The target is a bacterial polyketide cyclase.

Target sequence: MNTFTSTRTLPAEPSAIFATIKDPSRLAKWWGPNDFSNRFEVFEFKLGGKWIFDMVGSDGTVYPNESVFEKIEADSLVVIRHVCQAYFTLTITLEPSAEGTLIHWEQVFADTSVANAVRHIVEPANEQNLDRLTAEVSQSA

Starting nanobody binder, numbered sequentially along the chain: QLQLVESGGGLVQAGGSMRLSCAASRNYYIVYMGWHRQAPGKQRELVAKIIDEVTDYADSVKGRFTISRDNTKNTVYLQMNSLKVEDTAVYYCAASLLYSPLRYWGQGTQVTVSS

Modelled complex:
Amino acid sequence: MNTFTSTRTLPAEPSAIFATIKDPSRLAKWWGPNDFSNRFEVFEFKLGGKWIFDMVGSDGTVYPNESVFEKIEADSLVVIRHVCQAYFTLTITLEPSAEGTLIHWEQVFADTSVANAVRHIVEPANEQNLDRLTAEVSQSA
Amino acid sequence: QLQLVESGGGLVQAGGSMRLSCAASRNYYIVYMGWHRQAPGKQRELVAKIIDEVTDYADSVKGRFTISRDNTKNTVYLQMNSLKVEDTAVYYCAASLLYSPLRYWGQGTQVTVSS
């Protein structure tokens, strides 16, 4: 199985959540699992735009990253294709609900063997990433 | 920093066997580990790789070499059987990490197969 999914309901409008993705200074604060920080080099938030950055682990190890924004629909959808190893596509969907917004987080890996090798890392990392997103949205409310 | 340390190389007669080991200094989201080799005057070539439980081998070593991994020790092994003189090379351990396009290499260990 090459797909990891997570969901989260937040008491915030889709536009408030989308703003934390669109703003590079905010995105850099919540992107990644716990104890990772980010240093953005290029952030072109548009269809086909590049996102080039370093993720930095708690031990100082630098992980160069490159992605492309494959699709952006204001306040509702962001599709991010990771164009270096490990290859995956992340779809973030913001669905309005009675309690605010239901966030869908769907990560699809290109290679099932890679997905299997990293499942024990990625599944908890996606939950941590959503926790960090939640905290960022909550501070601006 | 990820460090890879090879061991187990040396001199062996043709038809013999040898086991190489490579230990990673710590777990840094390792996606795959593998072995490459470089004979004198030749380019470095893939010998074997393992991603999770899926193995892949160069045609020249299929049926003779076996790669395996012990995740509890962050160690990958290359069992080399039915060795030939053309297997003589420096063997390098390699690893790739989840969030990095970079490949990490060990220092290499010499394997010499005498006739």

Every structure and binding effect here is computed, not measured.

## Candidate 1

In which direction does R26H/Y29V push the starting binder's predicted binding?

Prediction: Downward. Binder R26 only grazes target D59, but binder Y29 rests against target F36, Y63 and I121. The variant cannot be placed reliably. Valine may be too short to replace the ring in that hydrophobic patch, though the two edits are not separated. The starting binder remains the template, the best design so far and the base for the next edits.

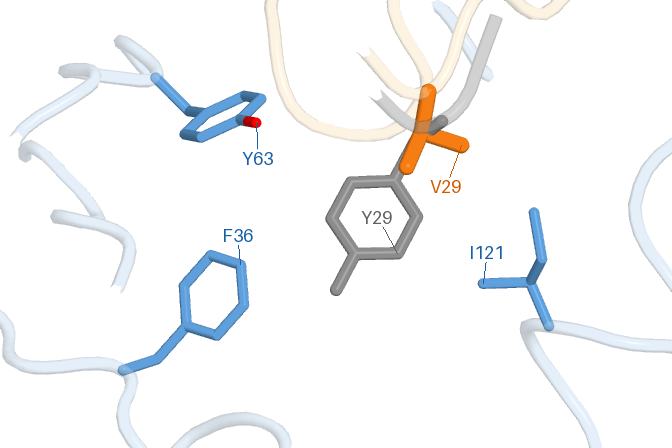
Y29V, with the old side chain in gray, the new one in orange, and target F36, Y63 and I121 in blue. In every panel, a dashed line is a polar contact in that particular model; the text counts only contacts that most of the models share.

## Candidate 2

Would Y32E be a gain or a loss for binding to the target?

Prediction: Neither one. Binder Y32 has no steady target contact, so there may be little to lose by exchanging its ring for a charge. The variant's binding position is uncertain, and the template stays.

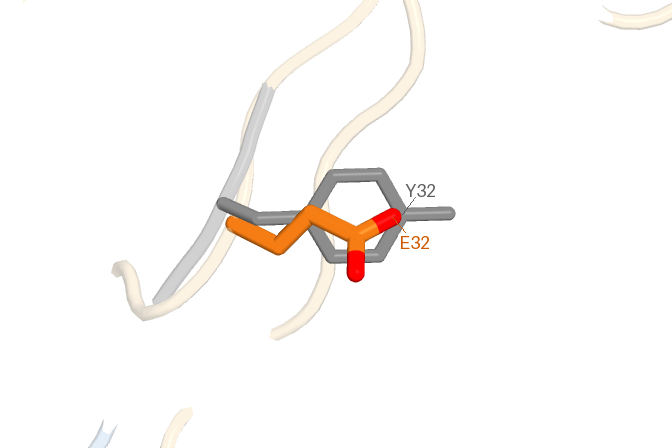
Y32E, with no target residue close enough to draw.

## Candidate 3

With L97S, is binding increased, decreased or unchanged?

Prediction: Roughly unchanged. Binder L97 lies against target Y63. Tolerance of a small polar serine suggests that this hydrophobic contact is dispensable, although serine's own contacts are unresolved. The template keeps L97.

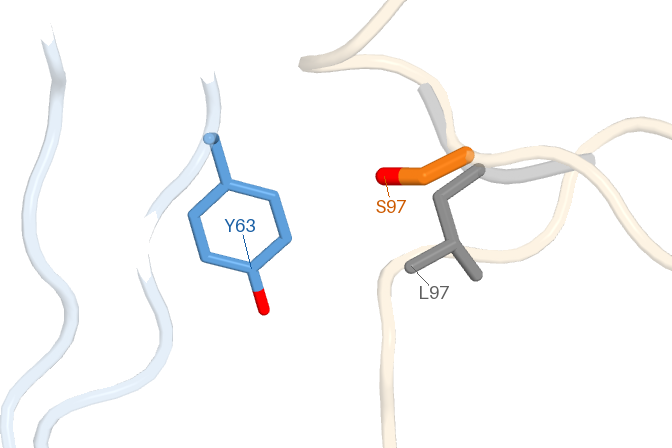
L97S beside target Y63.

## Candidate 4

How does Y29W/S100H rate as a modification to binding?

Prediction: Harmful, most likely. Binder Y29 meets target F36, Y63 and I121, while binder S100 touches target Y63 and shares a backbone hydrogen bond with target Q85. Both replacements are larger and might crowd these sites, but no dependable structure shows whether either does.

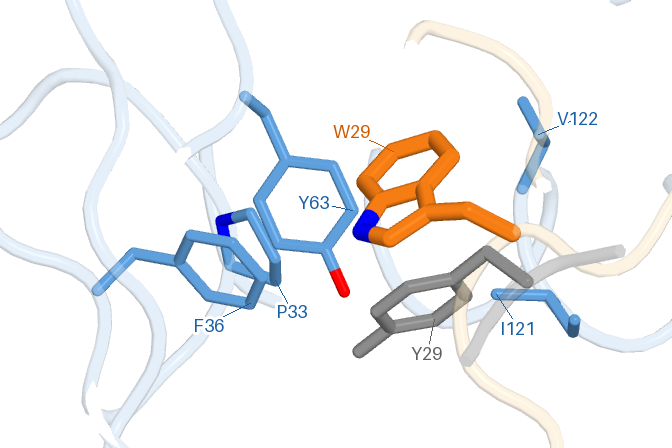
Y29W among target P33, F36, Y63, I121 and V122.

## Candidate 5

D52Q/Y99W/S100M: good idea or bad idea for binding?

Prediction: Bad idea; modelled binding drops. In the template, binder D52 touches target N116 and A117. Binder Y99 sits against target M55 and Y63 and has a backbone hydrogen bond to target N65, with binder S100 also meeting target Y63. The new contacts are uncertain. Enlarging two neighbours in the binder's CDR3 loop may spoil its fit, but no single edit can be blamed.

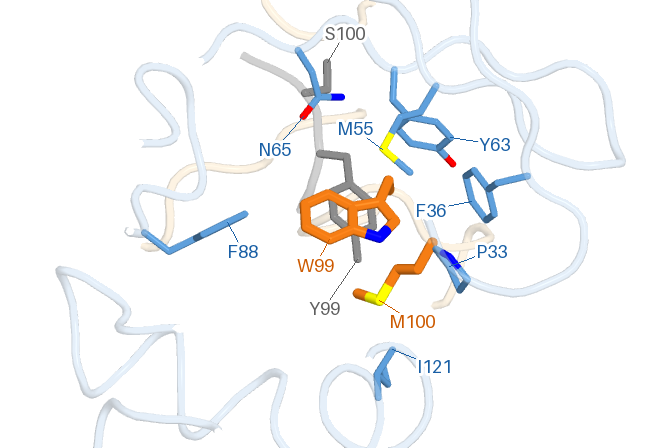
Y99W/S100M near target M55, Y63, N65 and F88.

## Candidate 6

In which direction does V31F/L97Q/S100L push binding?

Prediction: Downward. Binder V31, in CDR1, contacts target V114, and binder L97 and S100 both contact target Y63. No convincing arrangement emerges for the variant. Since position 97 tolerates polar serine, the extra bulk at 31 or 100 is a plausible cause, though unproven.

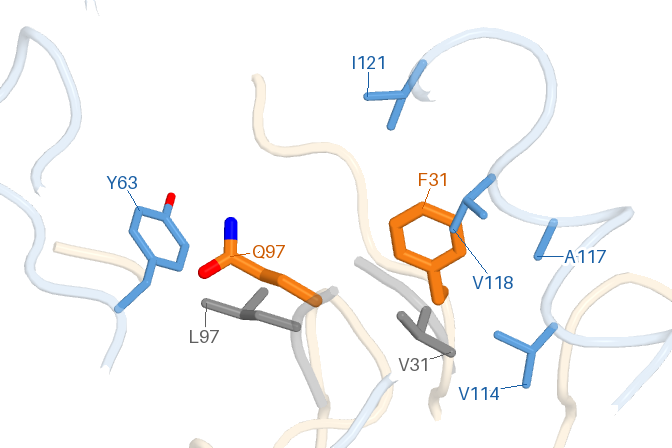
V31F/L97Q laid onto the template's pose, with target Y63, V114, A117, V118 and I121.

## Candidate 7

Would D52W/L98M be a gain or a loss for binding?

Prediction: A loss. Binder D52, in CDR2, lies by target N116 and A117. Binder L98 touches target V118 and forms a backbone hydrogen bond with target A86. A bulky indole or a more flexible methionine could fit this helical surface less well, but the variant's placement is too doubtful to tell.

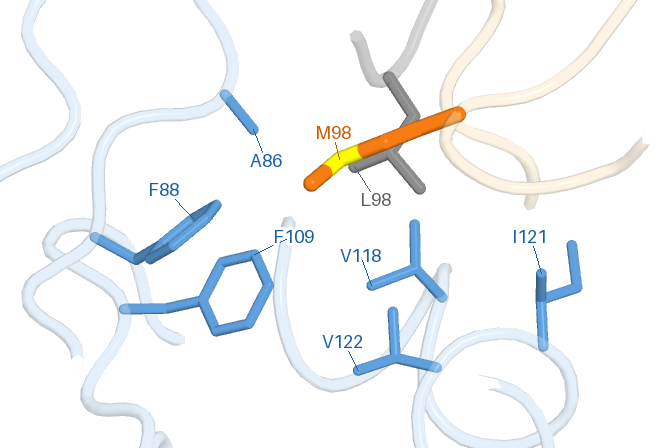
L98M among target A86, F109, V118, I121 and V122.

## Candidate 8

Does V54Y/L97V/Y99W leave binding increased, decreased or unchanged?

Prediction: Decreased. Binder V54 scarcely reaches target S113, whereas binder L97 and Y99 both lean on target Y63, and Y99 also meets target M55. The replacements' contacts are unresolved. Y99W now appears in two losing candidates, hinting that the larger ring fits poorly, although other edits accompany it each time.

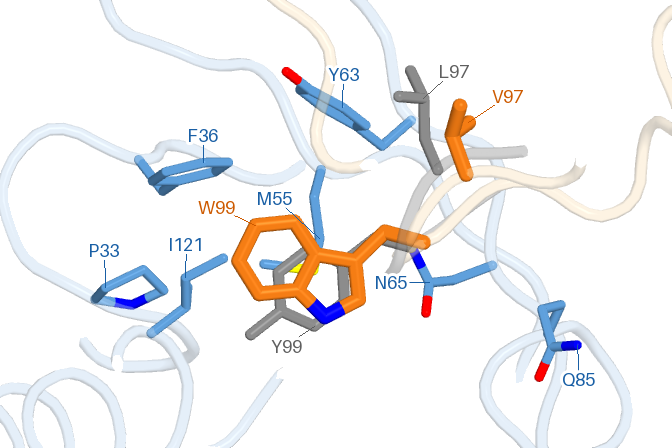
L97V/Y99W near target M55, Y63, N65 and Q85.

## Candidate 9

How does L97W rate as a change to binding?

Prediction: Harmful, most likely. Binder L97 contacts target Y63, and tryptophan has no well-defined placement there. Because serine is tolerated and tryptophan is not, excess size seems a greater problem at this position than lost hydrophobicity.

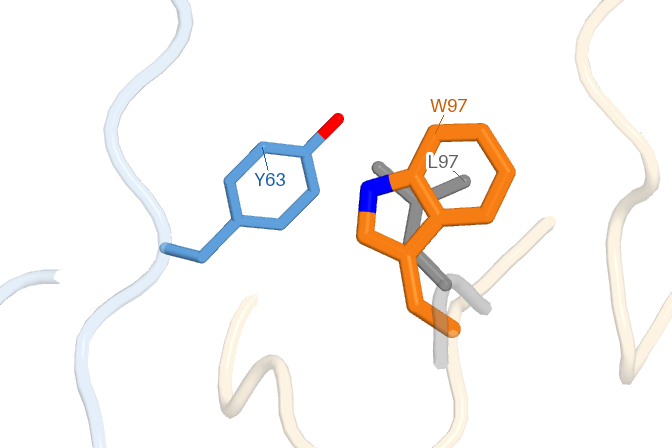
L97W laid onto the template's pose, beside target Y63.

## Candidate 10

Is L98Q a good idea or a bad idea for binding?

Prediction: A bad idea; expected binding falls. Binder L98 sets its side chain against target V118 and bonds through its backbone to target A86. The variant's geometry is uncertain, but a polar amide is costly to bury without hydrogen-bond partners, so this site probably prefers a nonpolar residue. The template is still the starting binder.

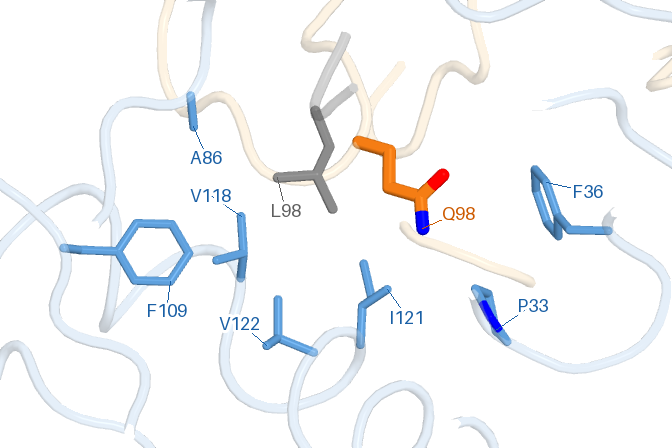
L98Q among target A86, F109, V118, I121 and V122.

## Candidate 11

In which direction does P101Y push binding?

Prediction: Upward, by a large margin. Binder P101, in CDR3, touches target P64 and C84. Tyrosine keeps both contacts, adds target N65 and forms a backbone-to-backbone hydrogen bond with target P64. Proline has no backbone NH to donate, so the gain may owe more to removing proline than to adding a ring.

Elsewhere, binder Y99 gains contact with target P33, while the hydrogen bonds from binder Y28 to target D59 and from binder L98 to target A86 disappear. This candidate becomes the template.

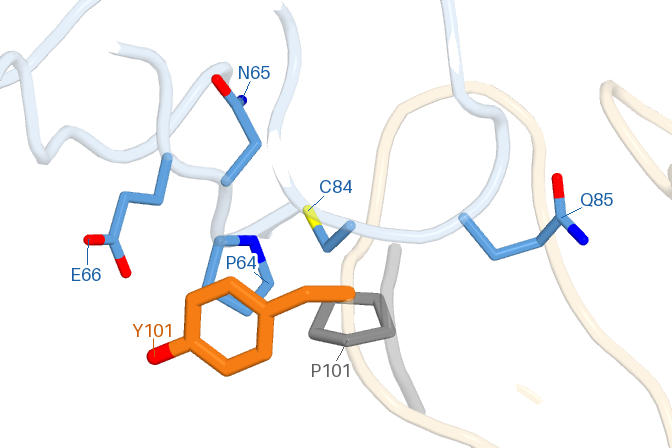
P101Y with target P64, N65, E66, C84 and Q85.

## Candidate 12

Would S100R be a gain or a loss for the new template's binding?

Prediction: A large loss. Binder S100 sits against target Y63, next to the new backbone bond at binder position 101. The arginine variant finds no reliable fit. Its long, charged side chain may keep this stretch of CDR3 from lying close to the target.

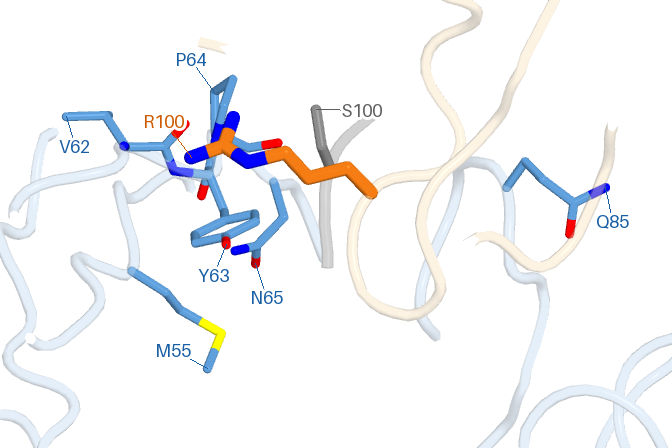
S100R laid onto the template's pose, near target Y63, P64, N65 and Q85.

## Candidate 13

With Y29F/Y32E/Y101S, is binding increased, decreased or unchanged?

Prediction: Increased. Binder F29 retains the contacts with target F36, Y63 and I121, suggesting that the tyrosine hydroxyl is unnecessary. Binder E32 hydrogen-bonds to target Q85, where Y32 has no steady partner. Binder S101 still touches target N65 and C84, keeps the backbone bond to target P64, and adds a hydrogen bond from its hydroxyl to that residue's backbone.

Binder V31 and S96 also gain contact with target Q85, while binder D52 loses target N116. Y32E alone is about neutral on the starting binder, and no single edit can take the credit here. All three enter the template.

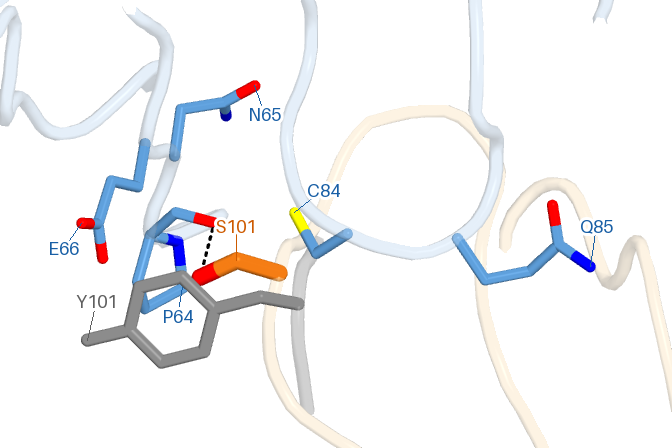
Y101S with target P64, N65, E66, C84 and Q85.

## Candidate 14

How does S96R/S100T/S101D rate as a modification to binding?

Prediction: Very harmful, most likely. The binder's S96 touches target Q85, its S100 touches target Y63, and its S101 hydrogen-bonds to target P64. The variant has no trustworthy placement. Arginine and threonine add bulk, and charged aspartate cannot donate serine's side-chain hydrogen bond, so any of the three could contribute.

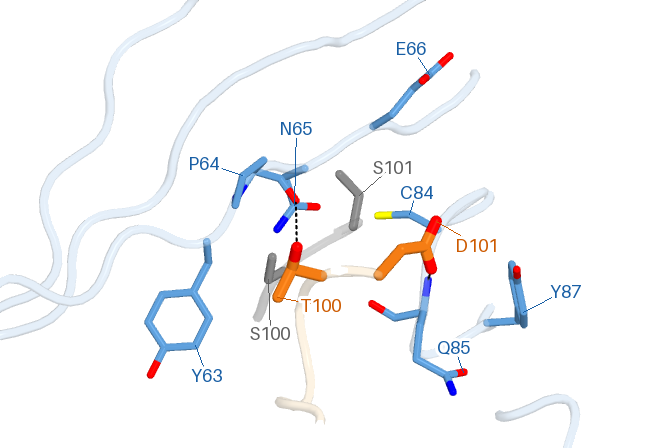
S100T/S101D near target Y63, P64, E66, C84 and Q85.

## Candidate 15

Y28D/L98V: good idea or bad idea for binding?

Prediction: Good idea; computed affinity rises. Binder Y28 rests on target T61 and Y63, whereas D28 only brushes target I121. Binder V98 keeps leucine's contacts with target V118 and I121 but gives up target V122.

The binder also shifts. Its framework residues Q1 and L2 gain backbone hydrogen bonds to target D59 and T61, respectively, and its N27 hydrogen-bonds to target D59. Binder R26 loses a salt bridge with target D59, binder F29 leaves target Y63, and binder V31 leaves target Q85. Since both edited residues touch less of the target, the benefit may come from this repositioning. Both edits join the template.

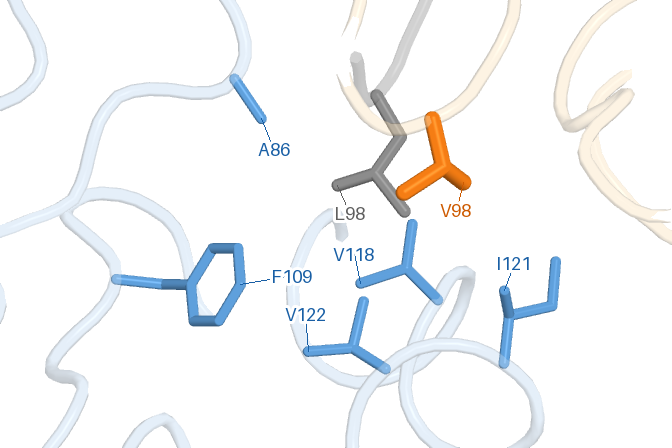
L98V among target A86, F109, V118, I121 and V122.

## Candidate 16

In which direction does D28V/S101T/L102Y push binding?

Prediction: Sharply downward. Binder D28 makes only glancing contact with target I121, but binder S101 hydrogen-bonds to target P64, and binder L102 rests against that same proline. The new contacts cannot be established. Threonine's extra methyl group or the larger tyrosine might crowd this spot, though D28V could also matter. The template stays.

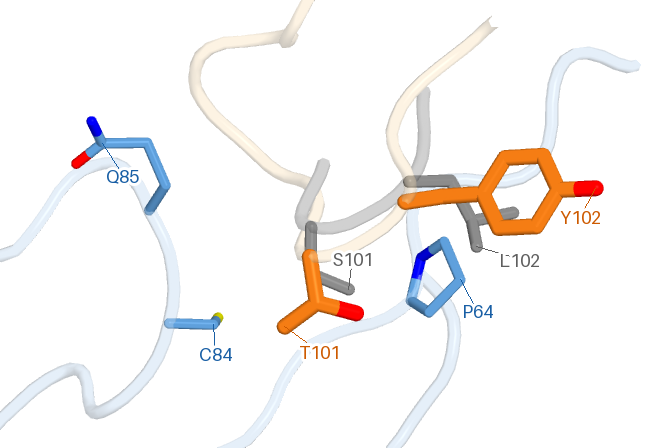
S101T/L102Y beside target P64, C84 and Q85.

## Candidate 17

Would D28W/Y99V/S101F be a gain or a loss for binding?

Prediction: A large loss. Binder Y99 reaches target P33, M55 and V122, a span valine is unlikely to cover. S101F removes the hydroxyl that bonds to target P64, and D28W adds bulk where the binder just skims target I121. The variant's arrangement is uncertain. Tyrosine works at 101 in an earlier template, so a ring there is not enough to explain the result. None of these edits is kept.

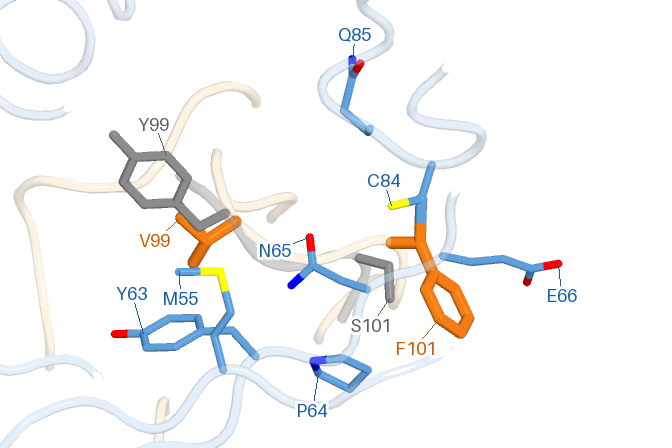
Y99V/S101F near target M55, Y63, P64, N65 and C84.

## What the predictions favor

The best design is candidate 15, which differs from the start by Y28D/Y29F/Y32E/L98V/P101S. Its predicted binding is far better than the starting binder's, with moderate confidence in the modelled interface.

Final sequence: QLQLVESGGGLVQAGGSMRLSCAASRNDFIVEMGWHRQAPGKQRELVAKIIDEVTDYADSVKGRFTISRDNTKNTVYLQMNSLKVEDTAVYYCAASLVYSSLRYWGQGTQVTVSS

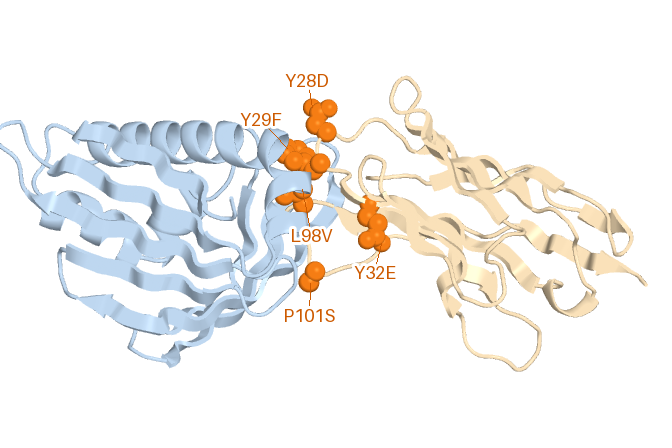
The final complex, with the target in pale blue, the binder in pale orange, and side chains that differ from the start as orange spheres.

The binder's CDR3 carries most of the modelled interface. At position 101, the predictions favor a residue able to donate a backbone hydrogen bond to target P64. Tyrosine and serine both do so, and serine adds a bond through its hydroxyl. They also favor a small serine at 100 against target Y63, tyrosine at 99 against target P33, M55 and V122, and an aliphatic residue such as valine at 98 against target V118 and I121. Binder L102 and Y104 extend the contact to target P64 and T61.

In CDR1, the favored design places F29 against target P33, F36 and I121, and V31 against target A117 and V118. Binder N27 and the N-terminal backbone supply hydrogen bonds around target D59 and T61.

Single edits argue against proline at binder position 101, arginine at 100, glutamine at 98 and tryptophan at 97. Less directly, combined edits caution against valine or tryptophan at 29 or 99, other residues larger than serine at 100, and aspartate, threonine or phenylalanine at 101.